Side-chain swaps in a minibinder against a DUF5329 protein

The target, a DUF5329 domain-containing protein from Pseudomonadota: MTVTRFIAALGMSMSMLMLKPLHLQGADSTEHEVRLLIDAIAASRCNFNRNGRQHTAEEAAAHLELKYARAGRHIDSADEFITQLASSSSFTGRPYLMSCEGDTLPAGEWMIDALEQIRAHTQSLDQSTVSG

The starting binder, 85 residues long: MKRYVRLNVKIYLVDENGDRLEVADRDFISEDEALIELIKDDIPDVDFDYIFKEILESIKGVDPSKYVGIVIEVDEEEEEVDEDE

Structure prediction before any mutation:
């Protein structure tokens, strides 16, 4: 029999997470941006495909919340949250997909765009606070 | 003394008689149990019917029509490594 064992690069992903030093620099800002990002996902009304299984926006948000709760101490920015945890399965390495009104795209691309909007809004609030 | 968690995942095809054929054997190892929990959380999130069909299409040297299902076995173990041994 010529069954080939499937050995995934998941160990590499975990090793990359373990290589980053834990630090608190930007921790409030990172946690805040990640929370806003997860809220945006919950409000998106998009469907999510993870490992071939479809999920609602609320289920996807809950899943990403769990990932952040487990591994957030290894994450130095919301950008790293997207690239290291939120864009792909920790088990299979397969990219998550979002389907919004019939359009399907990698969830990571959607989240990068959402983060840019979050940061633009945060910058606007900071300008208002300083002016006030 | 160093502690780590090992998660082993084995995937089997199952025939109509209940006999199993191992088709995957994966180890996930980390000093941080939380990273192992990430992987464990994603295992039941897999569409097993989709994975079963994908494996059937890829295996060689066997008759894929003999298989009726899939089994995923998960084994988690904490291990310690002595530094002076």
């Amino acid at each position: 029999m010529t069954v080939t064992r499937f050995i995934a690069a998941l160990g590499m992903s975990m090793s990359m997470l373990m290589l980053k030093p834990l630090h608190l620099q930007g921790a409030d800002s990172t946690e805040h941006e990640v929370r806003l990002l997860i809220d945006a996902i919950a409000a998106s009304r998009c469907n999510f495909n993870r490992n071939g299984r479809q999920h609602t926006a609320e289920e996807a948000a809950a899943h990403l919340e769990l990932k952040y709760a487990r591994a957030g101490r290894h994450i130095d920015s919301a950008d790293e949250f997207i690239t290291q945890l939120a864009s792909s399965s920790s088990f299979t390495g397969r990219p998550y997909l979002m389907s919004c009104e019939g359009d399907t795209l990698p969830a990571g691309e959607w989240m990068i765009d959402a983060l840019e909007q979050i940061r633009a809004h945060t910058q606007s609030l900071d300008q208002s606070t300083v002016s006030g | 003394m160093k502690r780590y968690v090992r998660l082993n995942v084995k995937i089997y095809l199952v025939d109509e008689n209940g006999d199993r054929l191992e088709v995957a054997d994966r180890d996930f190892i980390s000093e941080d149990e939380a990273l192992i929990e990430l992987i464990k959380d994603d295992i039941p999130d897999v569409d097993f019917d989709y994975i079963f069909k994908e494996i059937l299409e890829s295996i060689k040297g066997v008759d894929p029509s003999k298989y009726v299902g899939i089994v995923i076995e998960v084994d988690e173990e904490e291990e310690e490594v002595d530094e002076d041994e």

The target site includes a helical face bearing His63, Lys67, Arg70, Arg73 and His74, strand residues Arg50, Arg53 and His55, and loops carrying Asn51, Ser89, Ser90, Phe91, Arg94 and Tyr96. The binder meets it mainly with its first helix and the flanking loops.

All structures and outcomes here come from computer prediction, with no laboratory measurement. Each candidate is made from the best design so far, the parent, and compared with it. Swaps always name binder positions.

Problem: Binder Asp32 pairs with target Arg73 and His74, Glu37 rests on target Arg70, and Asp45 engages target Arg50, Arg53 and His55. What does D32N+E37N+D45A do?

Solution: Predicted binding is much weaker, and the candidate has no reliable placement. Removing three negative charges opposite a basic surface is a likely cause, though their shares cannot be separated.

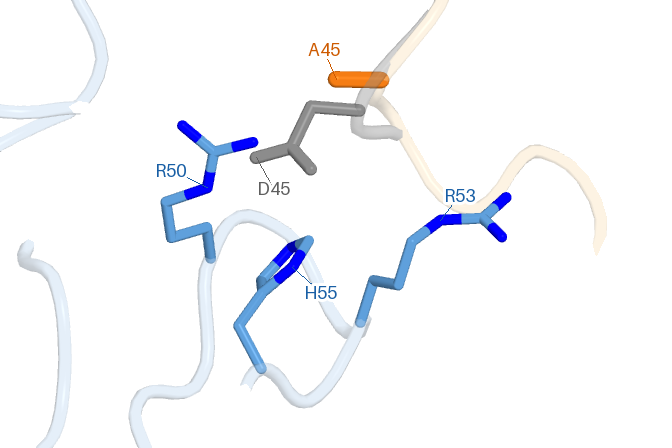
D45A beside target Arg50, Arg53 and His55, with the old side chain gray, the new one orange and target residues blue. Here and below, any dashes link polar atoms that lie close in one sampled model; the discussion ignores those that don't recur across predictions.

Problem: Neither Ala24, in the binder's second strand, nor Ser65, in a loop, steadily touches the target. How does A24Q+S65K fare?

Solution: Predicted binding is stronger, and this becomes the parent. Neither new residue makes a steady contact, so the interface does not explain the gain.

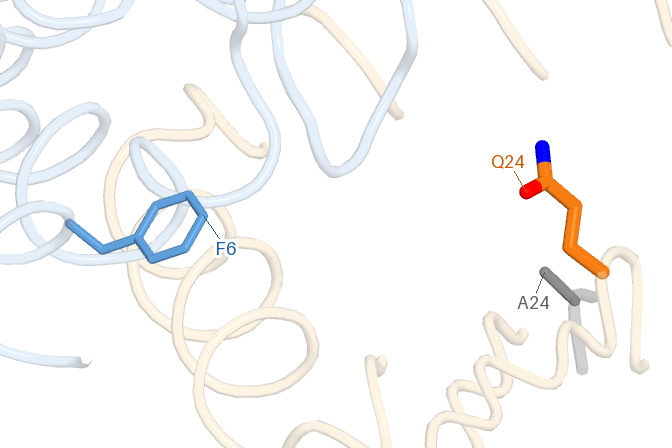
A24Q, shown with target Phe6.

Problem: In the first helix, binder Ala34 lies against target Arg70. Asp42 forms a salt bridge with target Lys67 and hydrogen bonds to His63, Tyr96 and the Ser90 backbone. What follows from A34T+D42A?

Solution: Predicted binding is far weaker, with no dependable pose. Alanine cannot maintain the polar network at position 42, a plausible cause, although Thr34 may contribute.

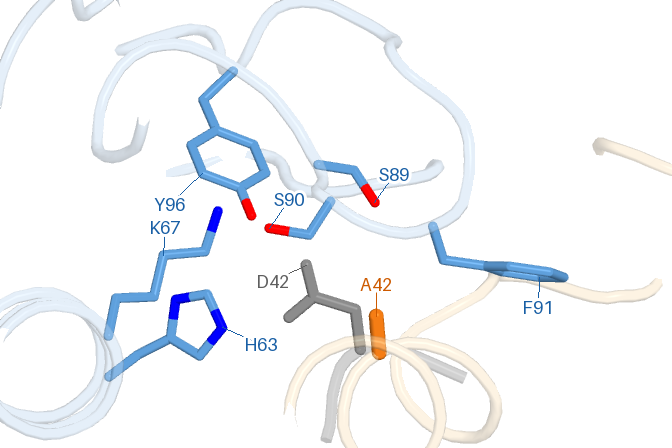
D42A laid onto the parent's pose, with target His63, Lys67, Ser90 and Tyr96.

Problem: Binder Arg26 hydrogen bonds to the backbone of target Phe91. Val46, just past the first helix, nestles against target Asn51 and Phe91, its backbone bonding to Arg53. What about R26I+V46R?

Solution: Predicted binding is weaker and the placement uncertain. Isoleucine cannot supply the side-chain hydrogen bond, and arginine may be too long and polar for valine's spot. Either could matter.

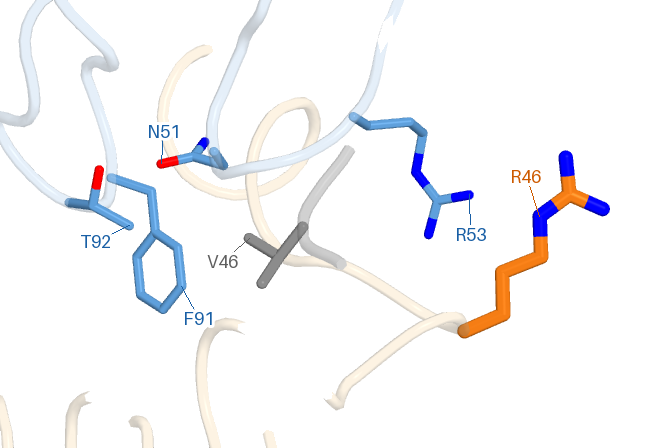
V46R laid onto the parent's pose, with target Asn51, Arg53 and Phe91.

Problem: Binder Glu37 leans on target Arg70, and Asp42 bonds to target His63, Lys67, Ser90 and Tyr96. What happens with E37W+D42Y?

Solution: The candidate's predicted binding is much weaker, and no clear pose emerges. Two acids become bulky aromatics, probably sacrificing both charge pairing and fit.

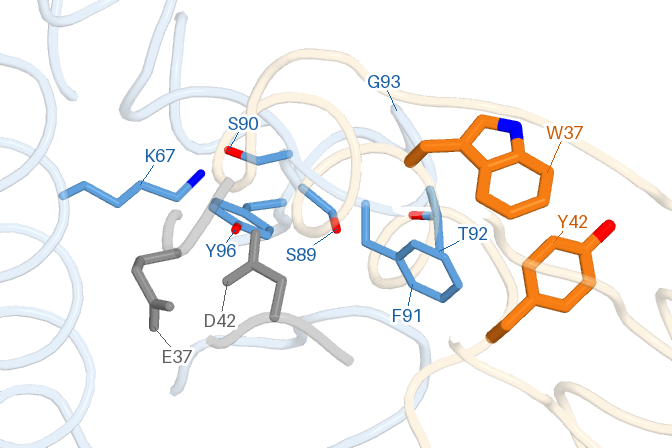
D42Y and E37W laid onto the parent's pose, with target Lys67, Ser90, Phe91 and Tyr96.

Problem: Binder Asp45, at the end of the first helix, makes a salt bridge with target Arg50 and a hydrogen bond to His55. What does D45W do?

Solution: This swap alone makes predicted binding far weaker and leaves the pose unresolved. Lost charge or added bulk could be responsible.

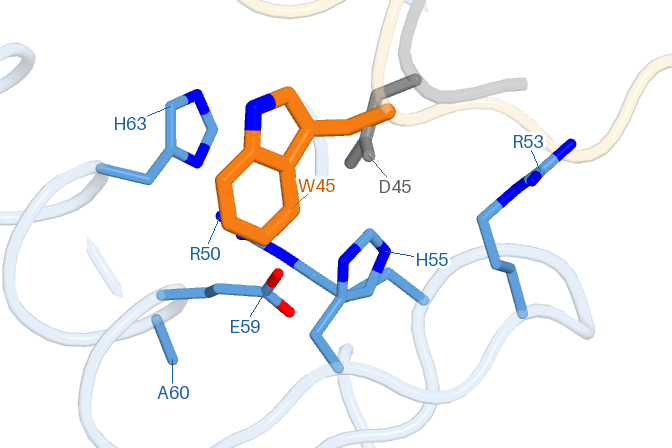
D45W with target Arg50, Arg53 and His55.

Problem: Binder Val46 sits against target Asn51 and Phe91, near Arg53. How does V46E fare?

Solution: Predicted binding is much weaker, without a trustworthy pose. Despite the nearby arginine, this spot seems to favor a compact nonpolar side chain, consistent with the earlier V46R candidate.

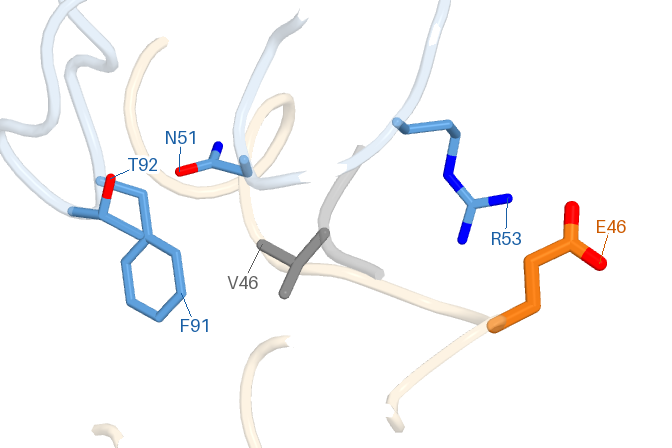
V46E laid onto the parent's pose, with target Asn51, Arg53 and Phe91.

Problem: Binder Leu38, in the first helix, contacts target Lys67, Arg70 and Ser90. Tyr50, in the second, covers target Asn51 and Gly52. What comes of L38D+Y50L?

Solution: Predicted binding is weaker. In a shifted pose, Asp38 gains a salt bridge with target Lys67 and a hydrogen bond to Ser90 but leaves Arg70, while Leu50 only grazes the target. Binder Asp42 also loses its bond to target His63. The new polar contacts apparently do not repay these losses.

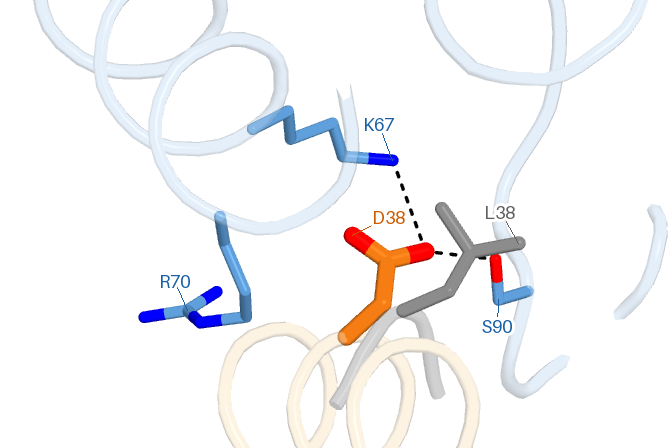
L38D with target Lys67, Arg70 and Ser90, the parent laid onto the new pose.

Problem: Binder Asp45 pairs with target Arg50 and His55. What is the effect of D45S?

Solution: Predicted binding is far weaker, and the model cannot place the binder firmly. Small, polar serine suffers as tryptophan does, which points to the missing carboxylate more than to crowding.

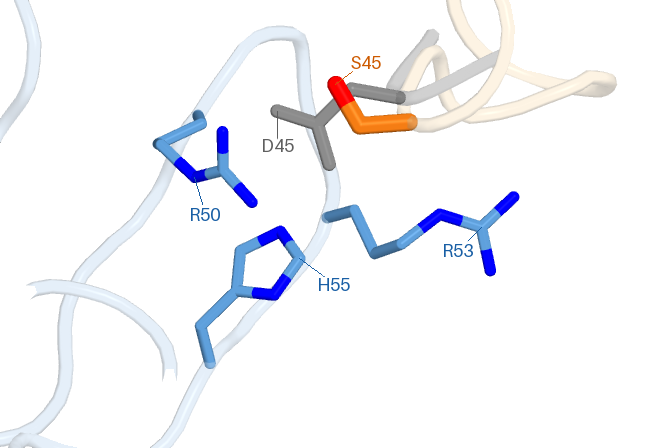
D45S with target Arg50, Arg53 and His55.

Problem: Binder Leu35 touches target Ala71 and His74, Asp45 holds target Arg50 and His55, and Val46 meets target Asn51 and Phe91. What does L35M+D45I+V46L do?

Solution: The result is much weaker predicted binding and no settled pose. Losing Asp45 could suffice, so little is learned about the two conservative swaps.

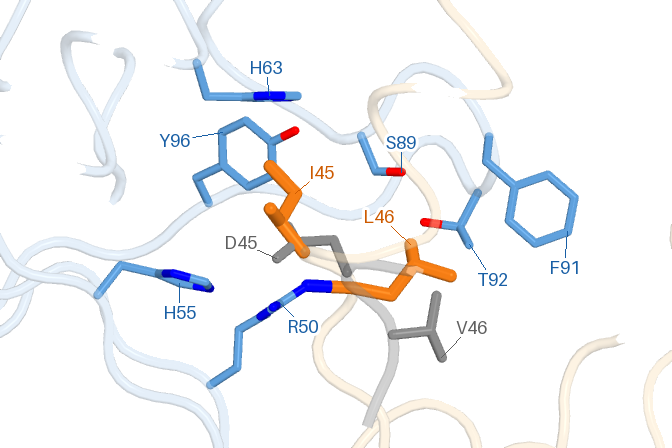
V46L and D45I with target Arg50, His55 and Phe91.

Problem: Binder Asp32, in the loop before the first helix, forms a salt bridge with target Arg73 and a hydrogen bond to His74. What about D32Y?

Solution: Predicted binding is far weaker, with the placement in doubt. Tyrosine cannot make the salt bridge and needs more room, suggesting that a short acid suits this edge of the site.

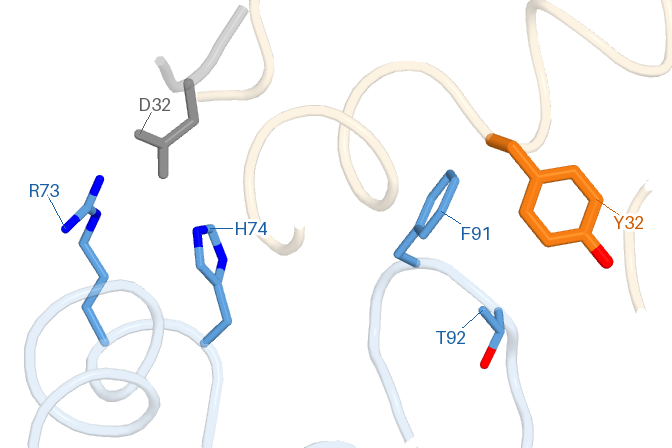
D32Y laid onto the parent's pose, with target Arg73 and His74.

Problem: Binder Asp42 pairs with target Lys67 and hydrogen bonds to His63, Tyr96 and the Ser90 backbone. What does D42E change?

Solution: Predicted binding is much stronger, making this the new parent. The pose shifts, and Glu42 keeps the bonds to target Lys67, Ser90 and Tyr96, adds hydrogen bonds to Asn51 and Ser89, and now packs against His63. Binder Asp45 gains a salt bridge with target Arg53. The extra methylene probably lets the same charge reach more partners.

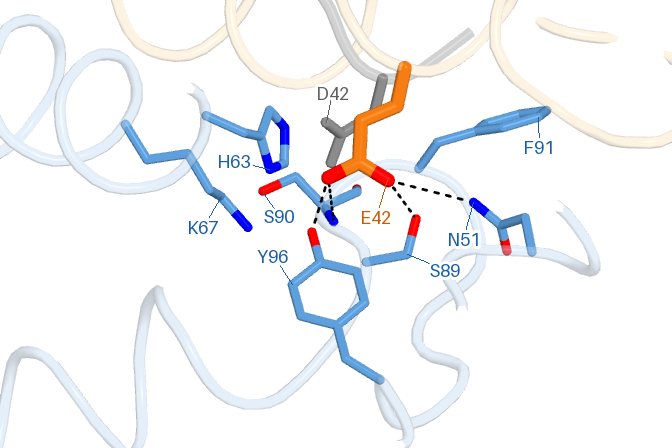
D42E with target Asn51, His63, Lys67, Ser89, Ser90 and Tyr96.

Problem: Binder Leu38 lies on target Lys67 and Arg70, while Pro44, in the same helix, just brushes target Arg53. How does L38Y+P44L fare?

Solution: Predicted binding is far weaker, and no reliable pose is found. Tyrosine may crowd the target helix, or replacing proline may alter the binder's backbone.

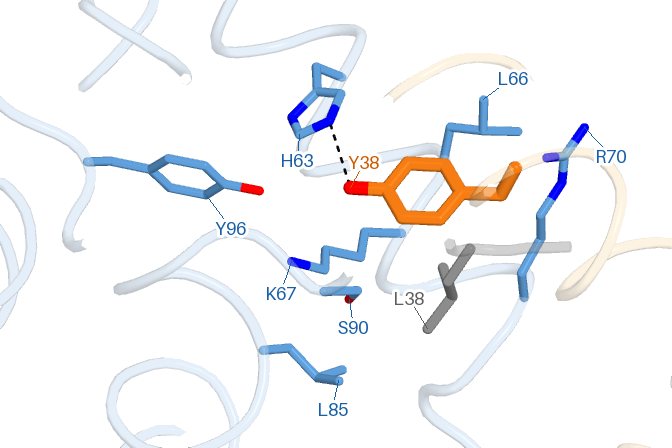
L38Y with target Leu66, Lys67, Arg70 and Ser90.

Problem: Binder Glu42 bonds to target Asn51, Lys67, Ser89, Ser90 and Tyr96. What happens with E42F?

Solution: Much weaker predicted binding follows, with an uncertain pose. A phenyl ring offers neither the charge nor the oxygens that this polar pocket appears to need.

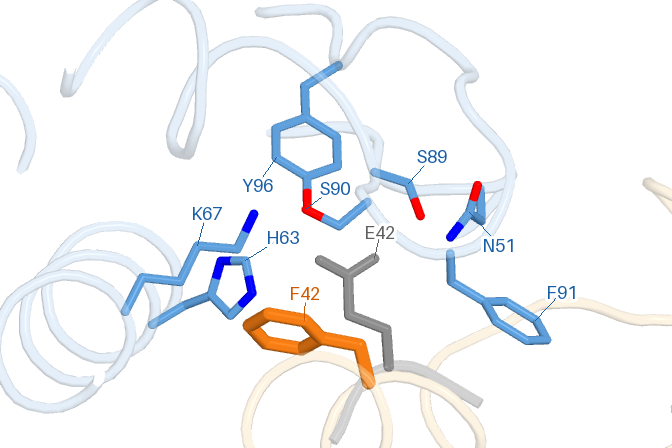
E42F with target Asn51, His63, Lys67, Ser89 and Tyr96.

Problem: Binder Asp41 pairs with target Arg70. Asp47 makes a backbone hydrogen bond with target Asn51 and touches Gly52, and Tyr50 contacts target Asn51, Gly52 and Arg94. What does D41L+D47G+Y50S do?

Solution: Predicted binding is far weaker. The pose moves, Leu41 trades the salt bridge for contact with target Leu66, Gly47 loses the backbone bond, and Ser50 retains only target Gly52. Binder Leu35 and Glu37 also lose their hold on the target helix. The losses probably add up.

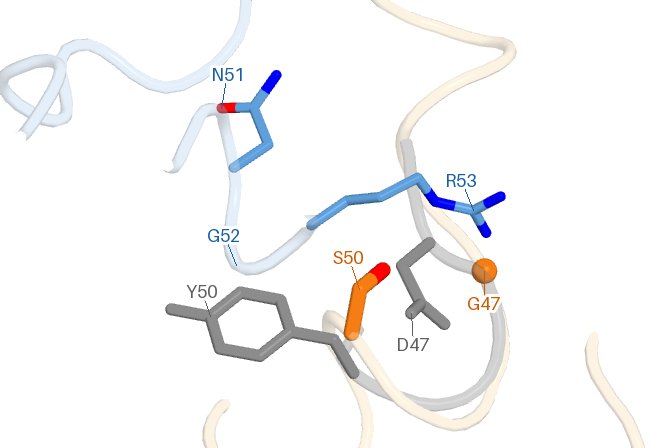
Y50S and D47G with target Asn51, Gly52 and Arg53, the parent laid onto the new pose.

Problem: Binder Asp32 engages target Arg73 and His74, and Glu42 joins target Lys67 and its polar neighbors. What comes of D32E+E42Q?

Solution: Predicted binding is much weaker, leaving no dependable pose. Glutamine has glutamate's length without its charge, so the lost salt bridge is a likely cause. The longer acid at position 32 could also fit poorly.

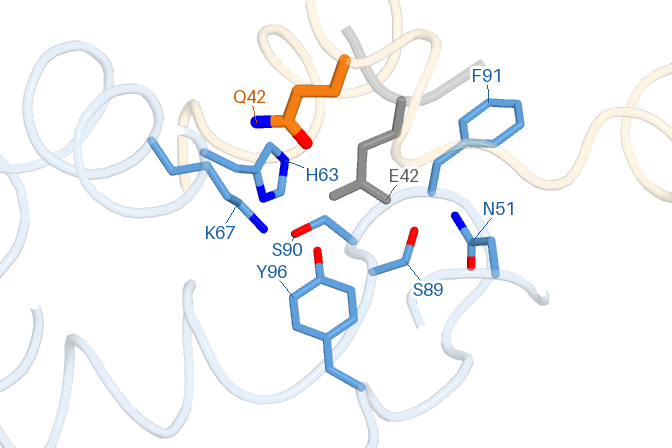
E42Q with target Asn51, Lys67, Ser89 and Tyr96.

Problem: Binder Asp25 has no steady target contact, Arg26 bonds to the backbone of target Phe91, and Ala34 touches target Arg70. What about D25E+R26K+A34E?

Solution: Predicted binding is stronger, and the candidate becomes the parent. Glu34 adds a salt bridge with target Arg70, and binder Leu38 picks up target Ser90. Lys26 only skims target Phe91, and Glu25 has no steady partner. The salt bridge is the likeliest explanation, though no candidate tests it alone.

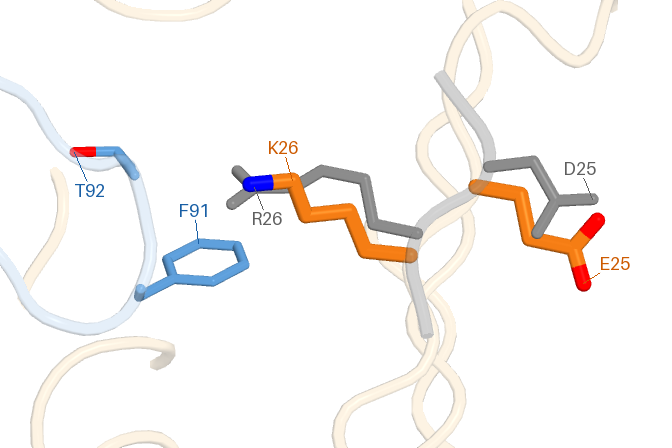
R26K and D25E with target Phe91 and Thr92.

Problem: Binder Leu38 contacts target Lys67, Arg70 and Ser90, Tyr50 covers target Asn51 and Gly52, and Val81, in the third strand, has no steady contact. What does L38I+Y50D+V81L do?

Solution: Predicted binding is about the same, so the parent stays. In a shifted pose, Ile38 keeps target Lys67 and Arg70, Asp50 pairs with target Arg94, and Leu81 remains uninvolved. Binder Glu42 gains a bond to the target Phe91 backbone, but Asp45 loses its salt bridge with target Arg53. Gains and losses may cancel.

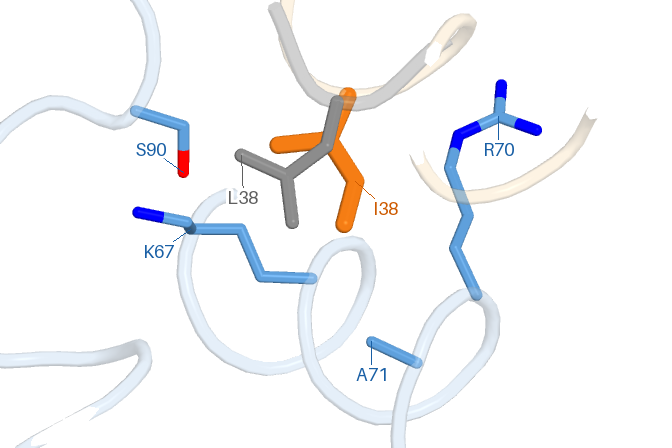
L38I with target Lys67, Arg70 and Ser90, the parent laid onto the new pose.

Problem: Binder Leu35 rests on target Ala71 and His74. In the second helix, Ile51 grazes target Asn51 and Arg94, while Glu54 packs against Arg94 and forms a salt bridge with it. How does L35H+I51M+E54D fare?

Solution: Predicted binding is weaker. His35 makes no steady contact, Met51 only brushes target Phe91 and Thr92, and Asp54 keeps the salt bridge without the packing. Reduced packing at positions 35 and 54 plausibly explains the decline.

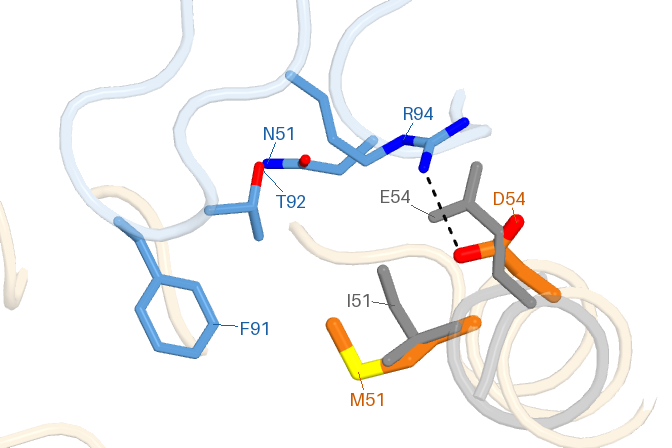
E54D and I51M with target Asn51, Phe91, Thr92 and Arg94.

The best design carries A24Q+D25E+R26K+A34E+D42E+S65K. Its modelled interface is confident, and its predicted binding is much stronger than the starting binder's.

Its sequence: MKRYVRLNVKIYLVDENGDRLEVQEKDFISEDEELIELIKDEIPDVDFDYIFKEILESIKGVDPKKYVGIVIEVDEEEEEVDEDE

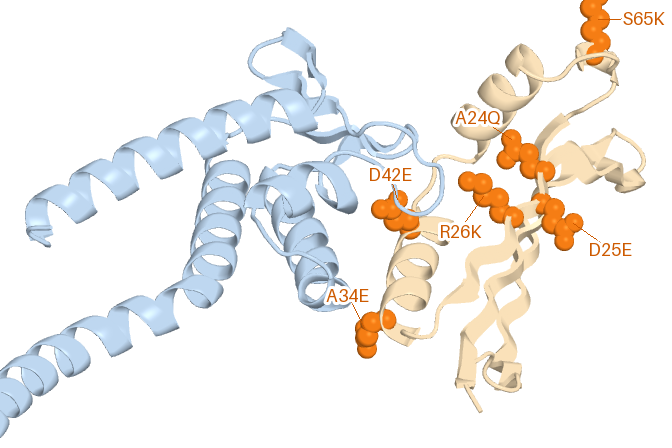
The final complex, with the target pale blue, the binder pale orange and side chains that differ from the start as orange spheres.

The predictions favor a binder that places acids precisely against this basic target. Single swaps give the clearest support to Glu42 in the polar pocket around target Lys67, Asp45 against target Arg50, Arg53 and His55, and Asp32 against target Arg73 and His74. Combined swaps suggest further value in Glu34 and Asp41 beside target Arg70, and Glu54 beside target Arg94.

Between the charges, the predictions favor nonpolar packing: compact Val46 against target Phe91, leucine at 35, and leucine or perhaps isoleucine at 38. Binder Val9, Phe28, Ile39, Ile43 and Ile72 also surround target Phe91, but are untested. Avoid neutral or aromatic replacements at binder positions 32, 42 and 45, a charge at 46, and giving up packing merely to add a salt bridge.